An arginine at the end of a helix is the landmark of this site, with a hydrophobic patch on one side and a glycine-rich loop nearby. It belongs to a RES domain-containing protein from Desulfuromonadia, the target of a 92-residue helical minibinder. All contacts and outcomes here are computed, by predicting each complex and scoring its interface, and none is measured.

Target sequence: MELYKLTALEFAHDLSGEGTRIHGGRWTPKGIPAIYTAESVALCALEILVRVPTPKMFSRNIIAVPDTASIETVSLDDLPTDWQLVESYDRLHSIGKSWAKRKDALLLKVPSAVVSGEGWNYIINPLHPEIAMVEIKDTAPFCLDHRLFKNNR

Starting binder: SRERQEEVYDIHEHIRDQMQEALEFAEKSSGYDPDTARFLRESLAEADRLLEEYEAARAAGDPARLEEAADRMADFNERVQDELLYIQQNWI

Computed backbone of the complex, before any changes:
């Protein structure tokens, strides 16, 4: 299967999960390395658009994961109603921390917050034994269409 | 130009709001990060100084001073946006 990530150009080939280990993420607390990806470039683009007010150049990375890779799925039915809000981050971190420590699955499949669960993010555990089968298949320059930004008319 | 100056100002206010939100989050989370909080506090203080100079130049009606203030603000916006994206990219 193919997963997608937009990164700064200097991180185009990085599978360490170091940025997430340093700063944390929605599903994993600081101190746990993890690689956050999306099911499509379009979903990656939406995630950038909520933070970045002007066009920027990224590396679009295609990450190949074997179809046999182990996957643990978080269902919306198992989440509190306010799962997208700050008040739920401790609950989400408990889920991600447990997944990362158990190493039962290479991937944590989670609802996408930017589209209110109508799509998927996949978090890769760089410390899972199956990580040896994960590779960056392709990288290319990527910039969001300038018409997506507030002051472009 | 005035259009550029207004755009830089609007981006600056957006980034300032984003930093304030990130600082509040860092202070509320179970995983407080003192290095990130220090970066955000220092950057917010710099943002305030840049805004004060921009407003002073605007109030003085000094076009060259205003353009210089907008340039400094634009440089700040770019540097901070890159770091904020790195900090926040996986929280979206």
């Amino acid at each position: 299967m193919e997963l997608y990530k937009l990164t700064a150009l200097e991180f185009a080939h990085d599978l360490s999960g170091e940025g997430t280990r340093i700063h944390g993420g929605r599903w994993t607390p600081k101190g746990i390395p993890a690689i956050y990806t999306a099911e499509s470039v379009a979903l990656c683009a939406l995630e950038i658009l909520v933070r970045v007010p002007t066009p920027k150049m990224f590396s679009r990375n295609i990450i190949a994961v074997p179809d046999t890779a182990s996957i643990e799925t978080v269902s919306l039915d198992d989440l509190p109603t306010d799962w997208q809000l700050v008040e739920s981050y401790d609950r989400l971190h408990s889920i991600g921390k447990s997944w990362a420590k158990r190493k039962d699955a290479l991937l944590l499949k989670v609802p996408s917050a930017v589209v209110s669960g109508e799509g998927w993010n996949y978090i890769i555990n760089p410390l899972h034994p199956e990580i040896a089968m994960v590779e960056i298949k392709d990288t290319a320059p990527f910039c969001l269409d300038h018409r997506l930004f507030k002051n472009n008319r | 130009s005035r259009e550029r100056q207004e755009e830089v100002y609007d981006i600056h206010e957006h980034i300032r709001d984003q930093m304030q939100e990130a600082l509040e989050f860092a202070e509320k989370s179970s995983g407080y990060d003192p290095d990130t909080a220090r970066f955000l506090r220092e950057s917010l203080a710099e943002a305030d100084r840049l805004l004060e100079e921009y407003e002073a130049a605007r109030a003085a009606g000094d076009p060259a001073r205003l353009e210089e203030a907008a340039d400094r603000m634009a440089d700040f916006n770019e540097r901070v946006q890159d770091e904020l994206l790195y900090i926040q990219q996986n929280w979206i």

The binder's first helix crosses that arginine, R51, with Q18, and reaches the target's P53, V86 and Y89. Its third helix sets L85 and Y86 on hydrophobic surface, and its tail, N90 to I92, lies along the target's G24–R26 loop. Each design is compared with the parent sequence, the best one up to that point.

N90→E, in the tail, scores level with the parent sequence. The glutamate trades a hydrogen bond to the target's T20 for a salt bridge to K5, keeping the packing on Y36 and the backbone bond to R26. The exchange seems to be even, and the parent sequence stands.

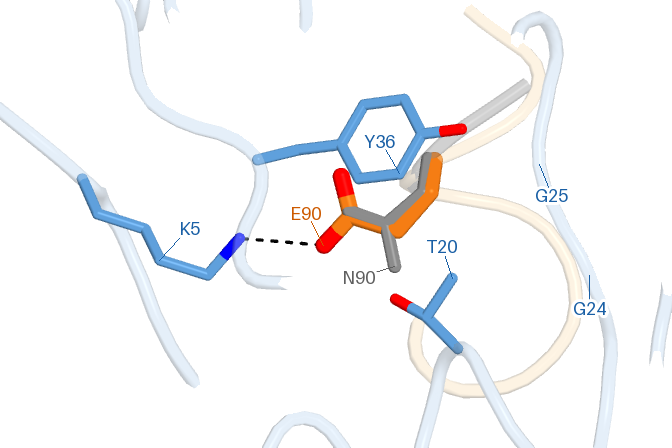
N90→E near the target's K5, T20 and Y36, with the old side chain gray, the new one orange and target residues blue. Throughout, dashed lines are the polar contacts of just the one model drawn; the discussion ignores those that don't recur across predictions.

I11→F/L85→N/Q89→N scores far below the parent sequence. I11 had rested on the target's P53 and T54, and L85 on I48, V52 and F58, while Q89 only grazed L6. A polar amide is a poor match for the greasy surface under L85, but the complex cannot be modelled with confidence, so the cause stays open.

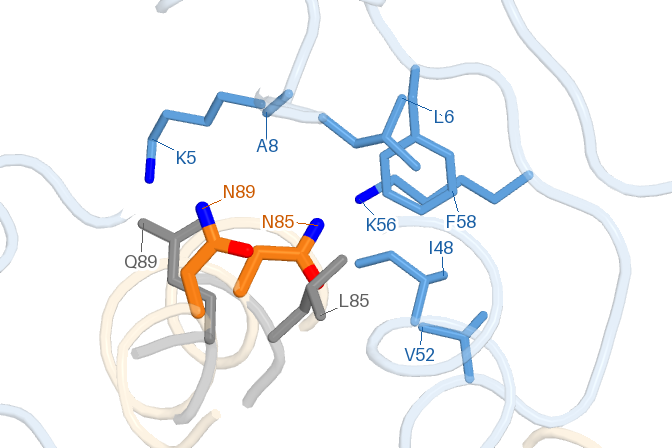
L85→N and Q89→N with the target's L6, I48, V52 and F58.

W91→H lifts the score above the parent sequence and is carried forward. Histidine keeps the tryptophan's hydrogen bonds to the backbone of the target's H23 and G24, gives up its packing on R26, Y89 and H93, and moves its own backbone bond from R26 to R51. The binder's H14 and Q18 also gain hydrogen bonds to R51. A smaller ring that still donates a hydrogen bond may let the binder settle around the arginine.

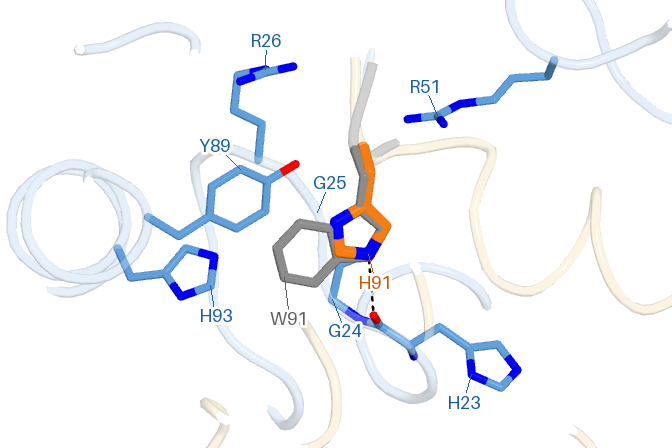
W91→H beside the target's H23, G24, G25 and R51.

With E7→P/L85→H/Y86→K, the score falls far below the parent sequence. The pose shifts, and the new bonds to the target's R51 from the first helix disappear. Proline, awkward in a helix, loses the contact with N151. H85 holds F58 but not V52 or K56, and K86 gains a salt bridge to E10 while leaving G19 and H23. Any of the three could be responsible.

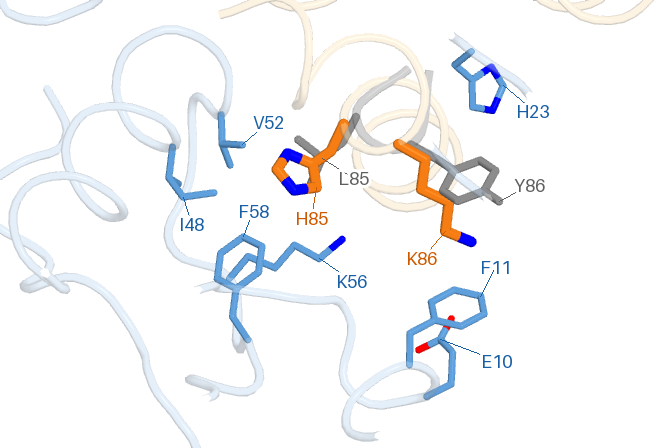
L85→H and Y86→K with the target's E10, F11, H23, V52 and F58.

H91→F also lands far below the parent sequence. Phenylalanine packs on the target's H23, G24, G25 and Y89, but cannot hydrogen-bond to the loop backbone as histidine and tryptophan do. The bonds that H14 and the residue 91 backbone made to R51 go too. Aromatic packing alone appears insufficient here.

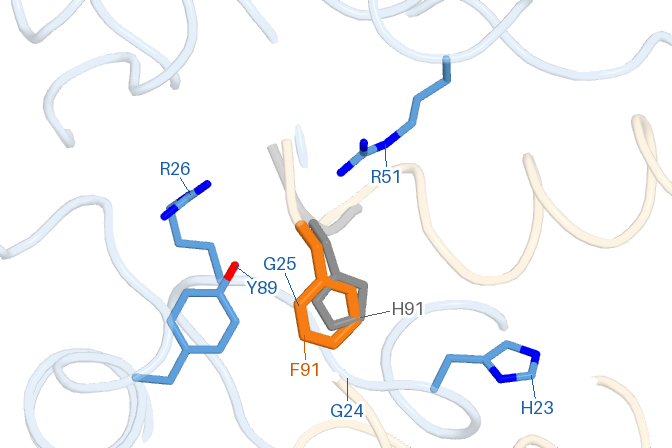
H91→F against the target's H23, G24, G25 and Y89.

K28→H, in the loop after the first helix, scores above the parent sequence and takes its place. Lysine only leaned on the target's V86. Histidine hydrogen-bonds to that residue's backbone and packs on Y89 and D90 as well, while the binder's S30 gains contacts with the target's D90 and H93. The compact polar ring probably seats this loop more snugly.

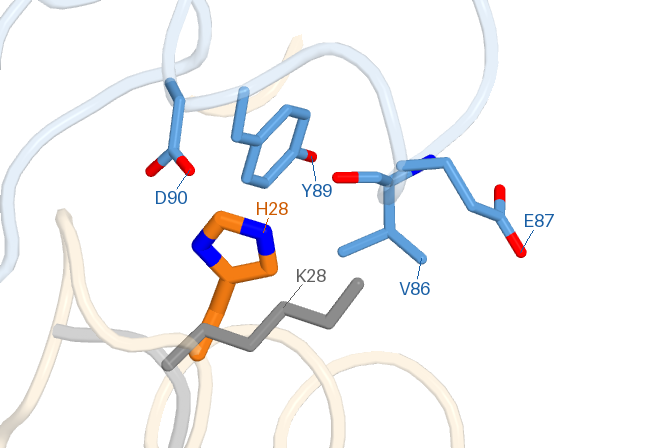
K28→H with the target's V86, Y89 and D90.

D10→N leaves the score about where it was. The aspartate, on the first helix, had no stable partner, and asparagine merely brushes the target's N152 and R153. Charge seems to matter little at this fringe, and the replacement is not kept.

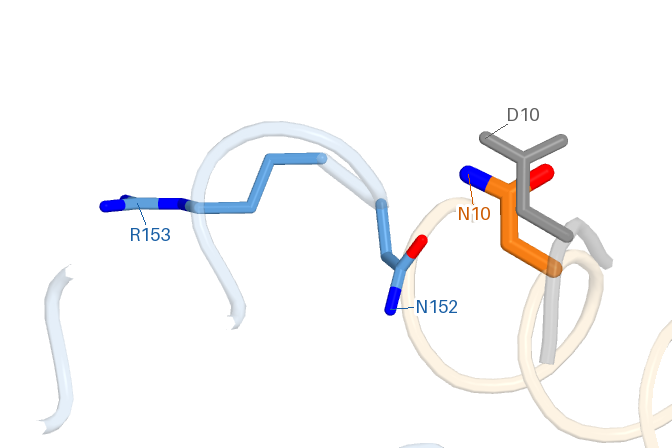
D10→N near the target's N152 and R153.

F25→H scores below the parent sequence. Phenylalanine lay on the target's Y89 and H93, whereas histidine lies on V86 and Y89, and the binder's S30 loses its packing on D90. The more polar ring gains no hydrogen bond, suggesting that this spot prefers a nonpolar side chain.

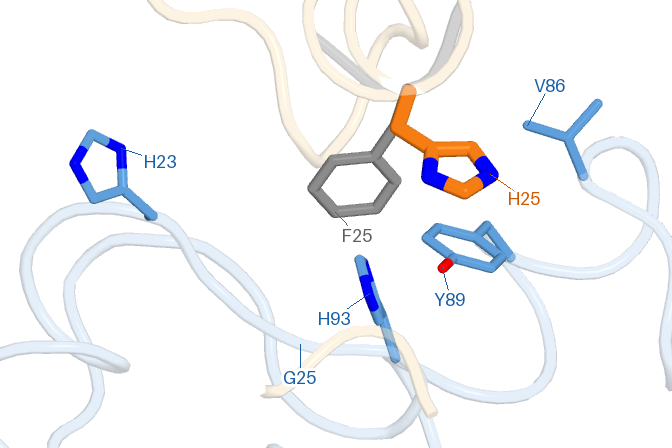
F25→H with the target's V86, Y89 and H93.

The design E21→D/F25→Y/Q88→W comes in below the parent sequence too. The shorter aspartate loses the salt bridge to the target's R51, and the binder's H28 lets go of V86. Tyrosine keeps the packing on Y89 and H93, and tryptophan packs on R51 as glutamine did. The larger rings bring no new partners of their own, though the loss cannot be assigned to one replacement.

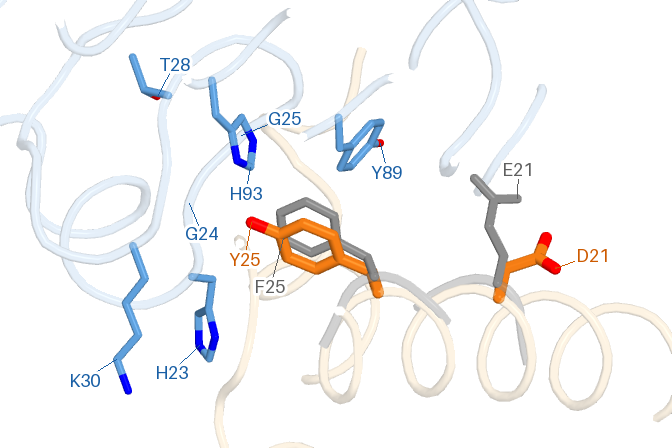
F25→Y and E21→D, with target residues including H23, Y89 and H93.

E7→R scores about the same as the parent sequence, which stays. Arginine reaches the target's N151, where glutamate had no lasting contact in this parent sequence, while the binder's S30 loses some of its hold on D90 and H93. Even a charge reversal is tolerated this far out on the first helix.

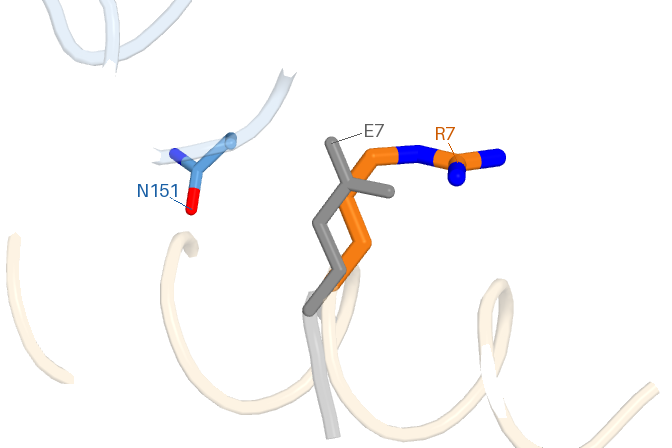
E7→R beside the target's N151.

Q88→E, on the third helix, drops the score far below the parent sequence. One might expect an acid to pair with the target's R51, but no salt bridge forms, and the glutamine's packing gives way to a backbone hydrogen bond. The binder's E21 loses its own salt bridge, and Q18 its bonds to the R51 side chain and V50 backbone. The added charge may unsettle the arginine's existing arrangement without supplying a good alternative.

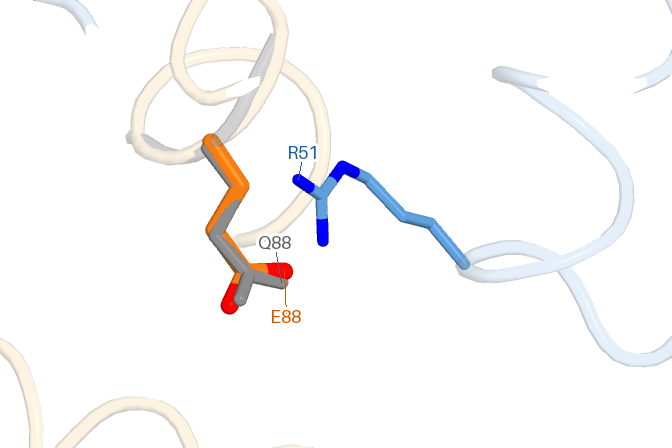
Q88→E next to the target's R51.

For Q18→R/F25→I/N90→D, the score roughly matches the parent sequence. R18 only skims the target's V50 and R51, and the E21 salt bridge is lost. Isoleucine offers nonpolar packing on V86 and Y89, and aspartate makes a salt bridge to K5 while keeping the T20 hydrogen bond. Gains and losses may cancel, and nothing is carried forward.

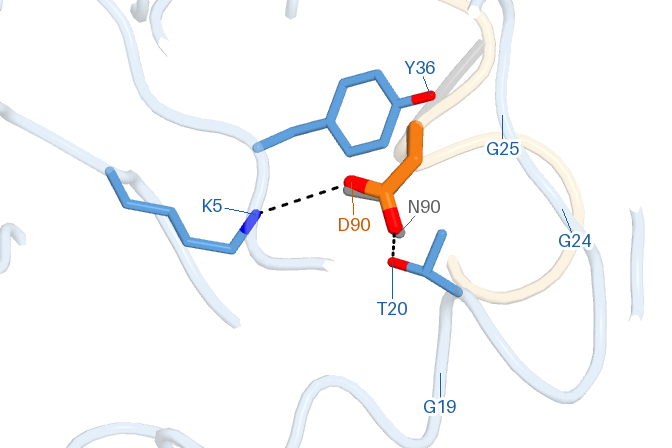
N90→D with the target's K5, T20 and Y36.

Q18→R/Y86→V/Q88→Y scores far below the parent sequence. R18 now puts its positive charge close to the target's R51, although Y88 hydrogen-bonds to that arginine. Valine touches H23 but no longer covers F11 and G19. Since R18 was tolerated in other company, suspicion falls on the other two replacements or on the combination.

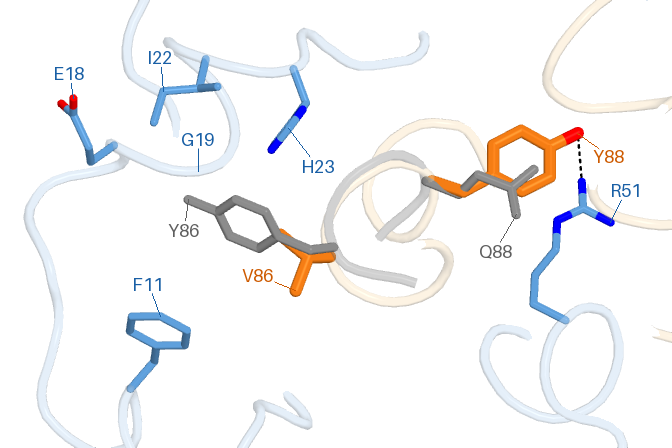
Y86→V and Q88→Y with the target's F11, G19, H23 and R51.

E3→Y makes no real difference to the score. Near the binder's N terminus, glutamate was hardly in contact with the target's R153, and tyrosine packs on T54 instead. This peripheral contact apparently adds little, and the parent sequence is unchanged.

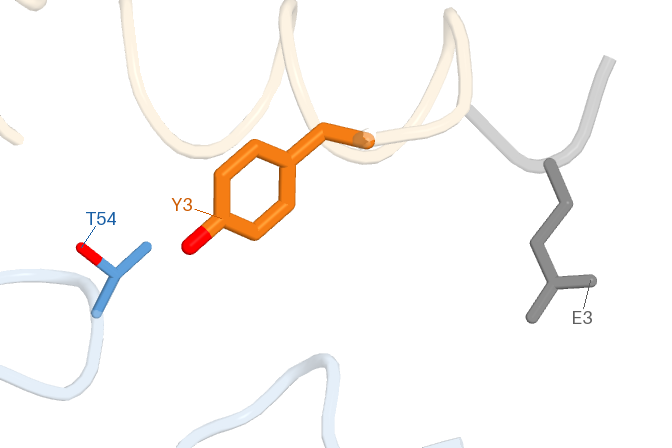
E3→Y near the target's T54, with the old binder laid onto the new pose.

E24→Q/F25→H/I92→L ends up far below the parent sequence. Q24 loses a faint contact with the target's V86, and H25 again lies on V86 and Y89, away from H93. The terminal leucine keeps E47 but exchanges Y36 for R51, and the binder's N90 loses its bond to K5. F25→H was already costly alone, and a disturbed tail may add to that.

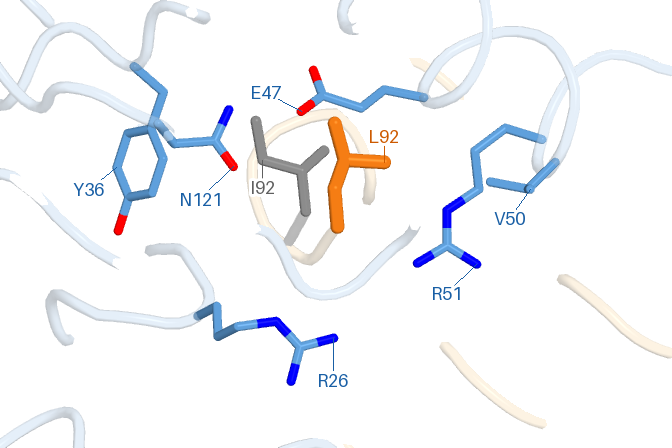
I92→L among the target's R26, Y36, E47 and R51.

Y86→N by itself scores far below the parent sequence. Tyrosine spanned the target's F11, G19 and H23, while asparagine scarcely reaches H23, and the binder's H28 and S30 lose contacts too. Together with the lysine and valine designs, this suggests that the position needs a broad ring, which can lie close over a glycine and between aromatic side chains.

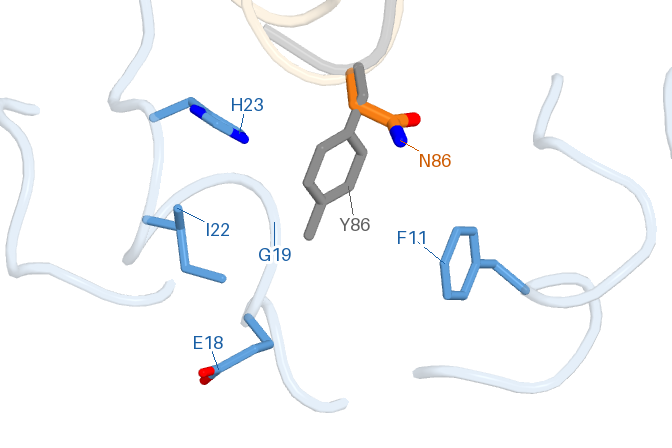
Y86→N with the target's F11, G19 and H23.

H14→F/T36→A/N90→D scores above the parent sequence and replaces it. Phenylalanine gives up a hydrogen bond to the backbone of the target's R51 but packs across R51, V52 and P53. Residue 36, on the second helix, remains at the edge of H23, while the binder's D33 now packs on and hydrogen-bonds to that histidine. The new aspartate again engages both K5 and T20. Each change is plausibly useful, but none is tested alone.

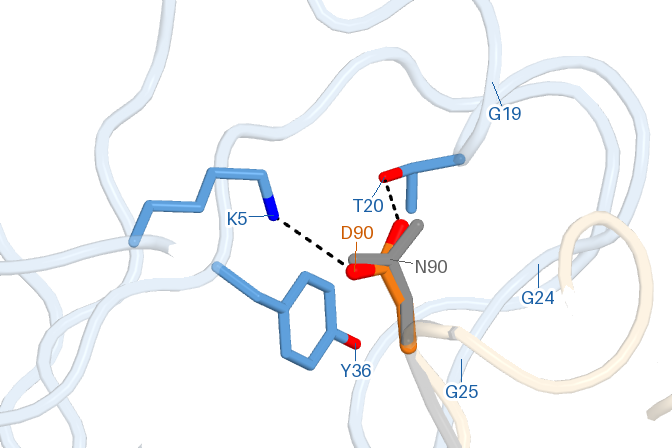
N90→D in this design, with the target's K5, T20 and Y36.

This is the best design overall. It carries H14→F/K28→H/T36→A/N90→D/W91→H and scores far above the starting binder, with a confidently predicted interface.

Final binder: SRERQEEVYDIHEFIRDQMQEALEFAEHSSGYDPDAARFLRESLAEADRLLEEYEAARAAGDPARLEEAADRMADFNERVQDELLYIQQDHI

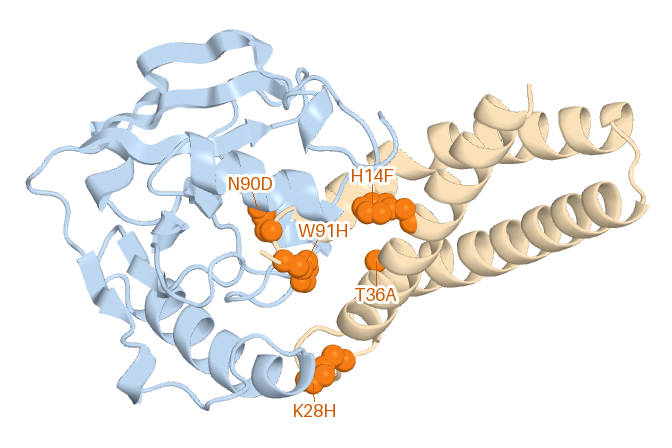
The final complex, with the target pale blue, the binder pale orange and side chains that differ from the start as orange spheres.

The predictions favor a binder that covers this target's hydrophobic patches and meets its exposed backbone with compact polar groups. The clearest preferences are a broad aromatic at binder position 86, over the target's F11, G19 and H23, a small hydrogen-bonding ring at 91, against H23 to G25, and histidine at 28, beside V86. Position 25 does best with a nonpolar side chain on the target's Y89. Around the target's R51, the best design keeps neutral Q88 along with Q18 and E21.

Less firmly, since the evidence comes from combined replacements, the models favor leucine at 85 on the target's V52 and F58, phenylalanine at 14 along R51 to P53, and isoleucine at 92 on Y36 and E47. Position 90 accepts an amide or an acid facing K5 and T20, and positions 3, 7 and 10 tolerate the single replacements tried. The things to avoid are an acid at 88, a small side chain at 86, histidine at 25, and a ring at 91 that cannot donate a hydrogen bond.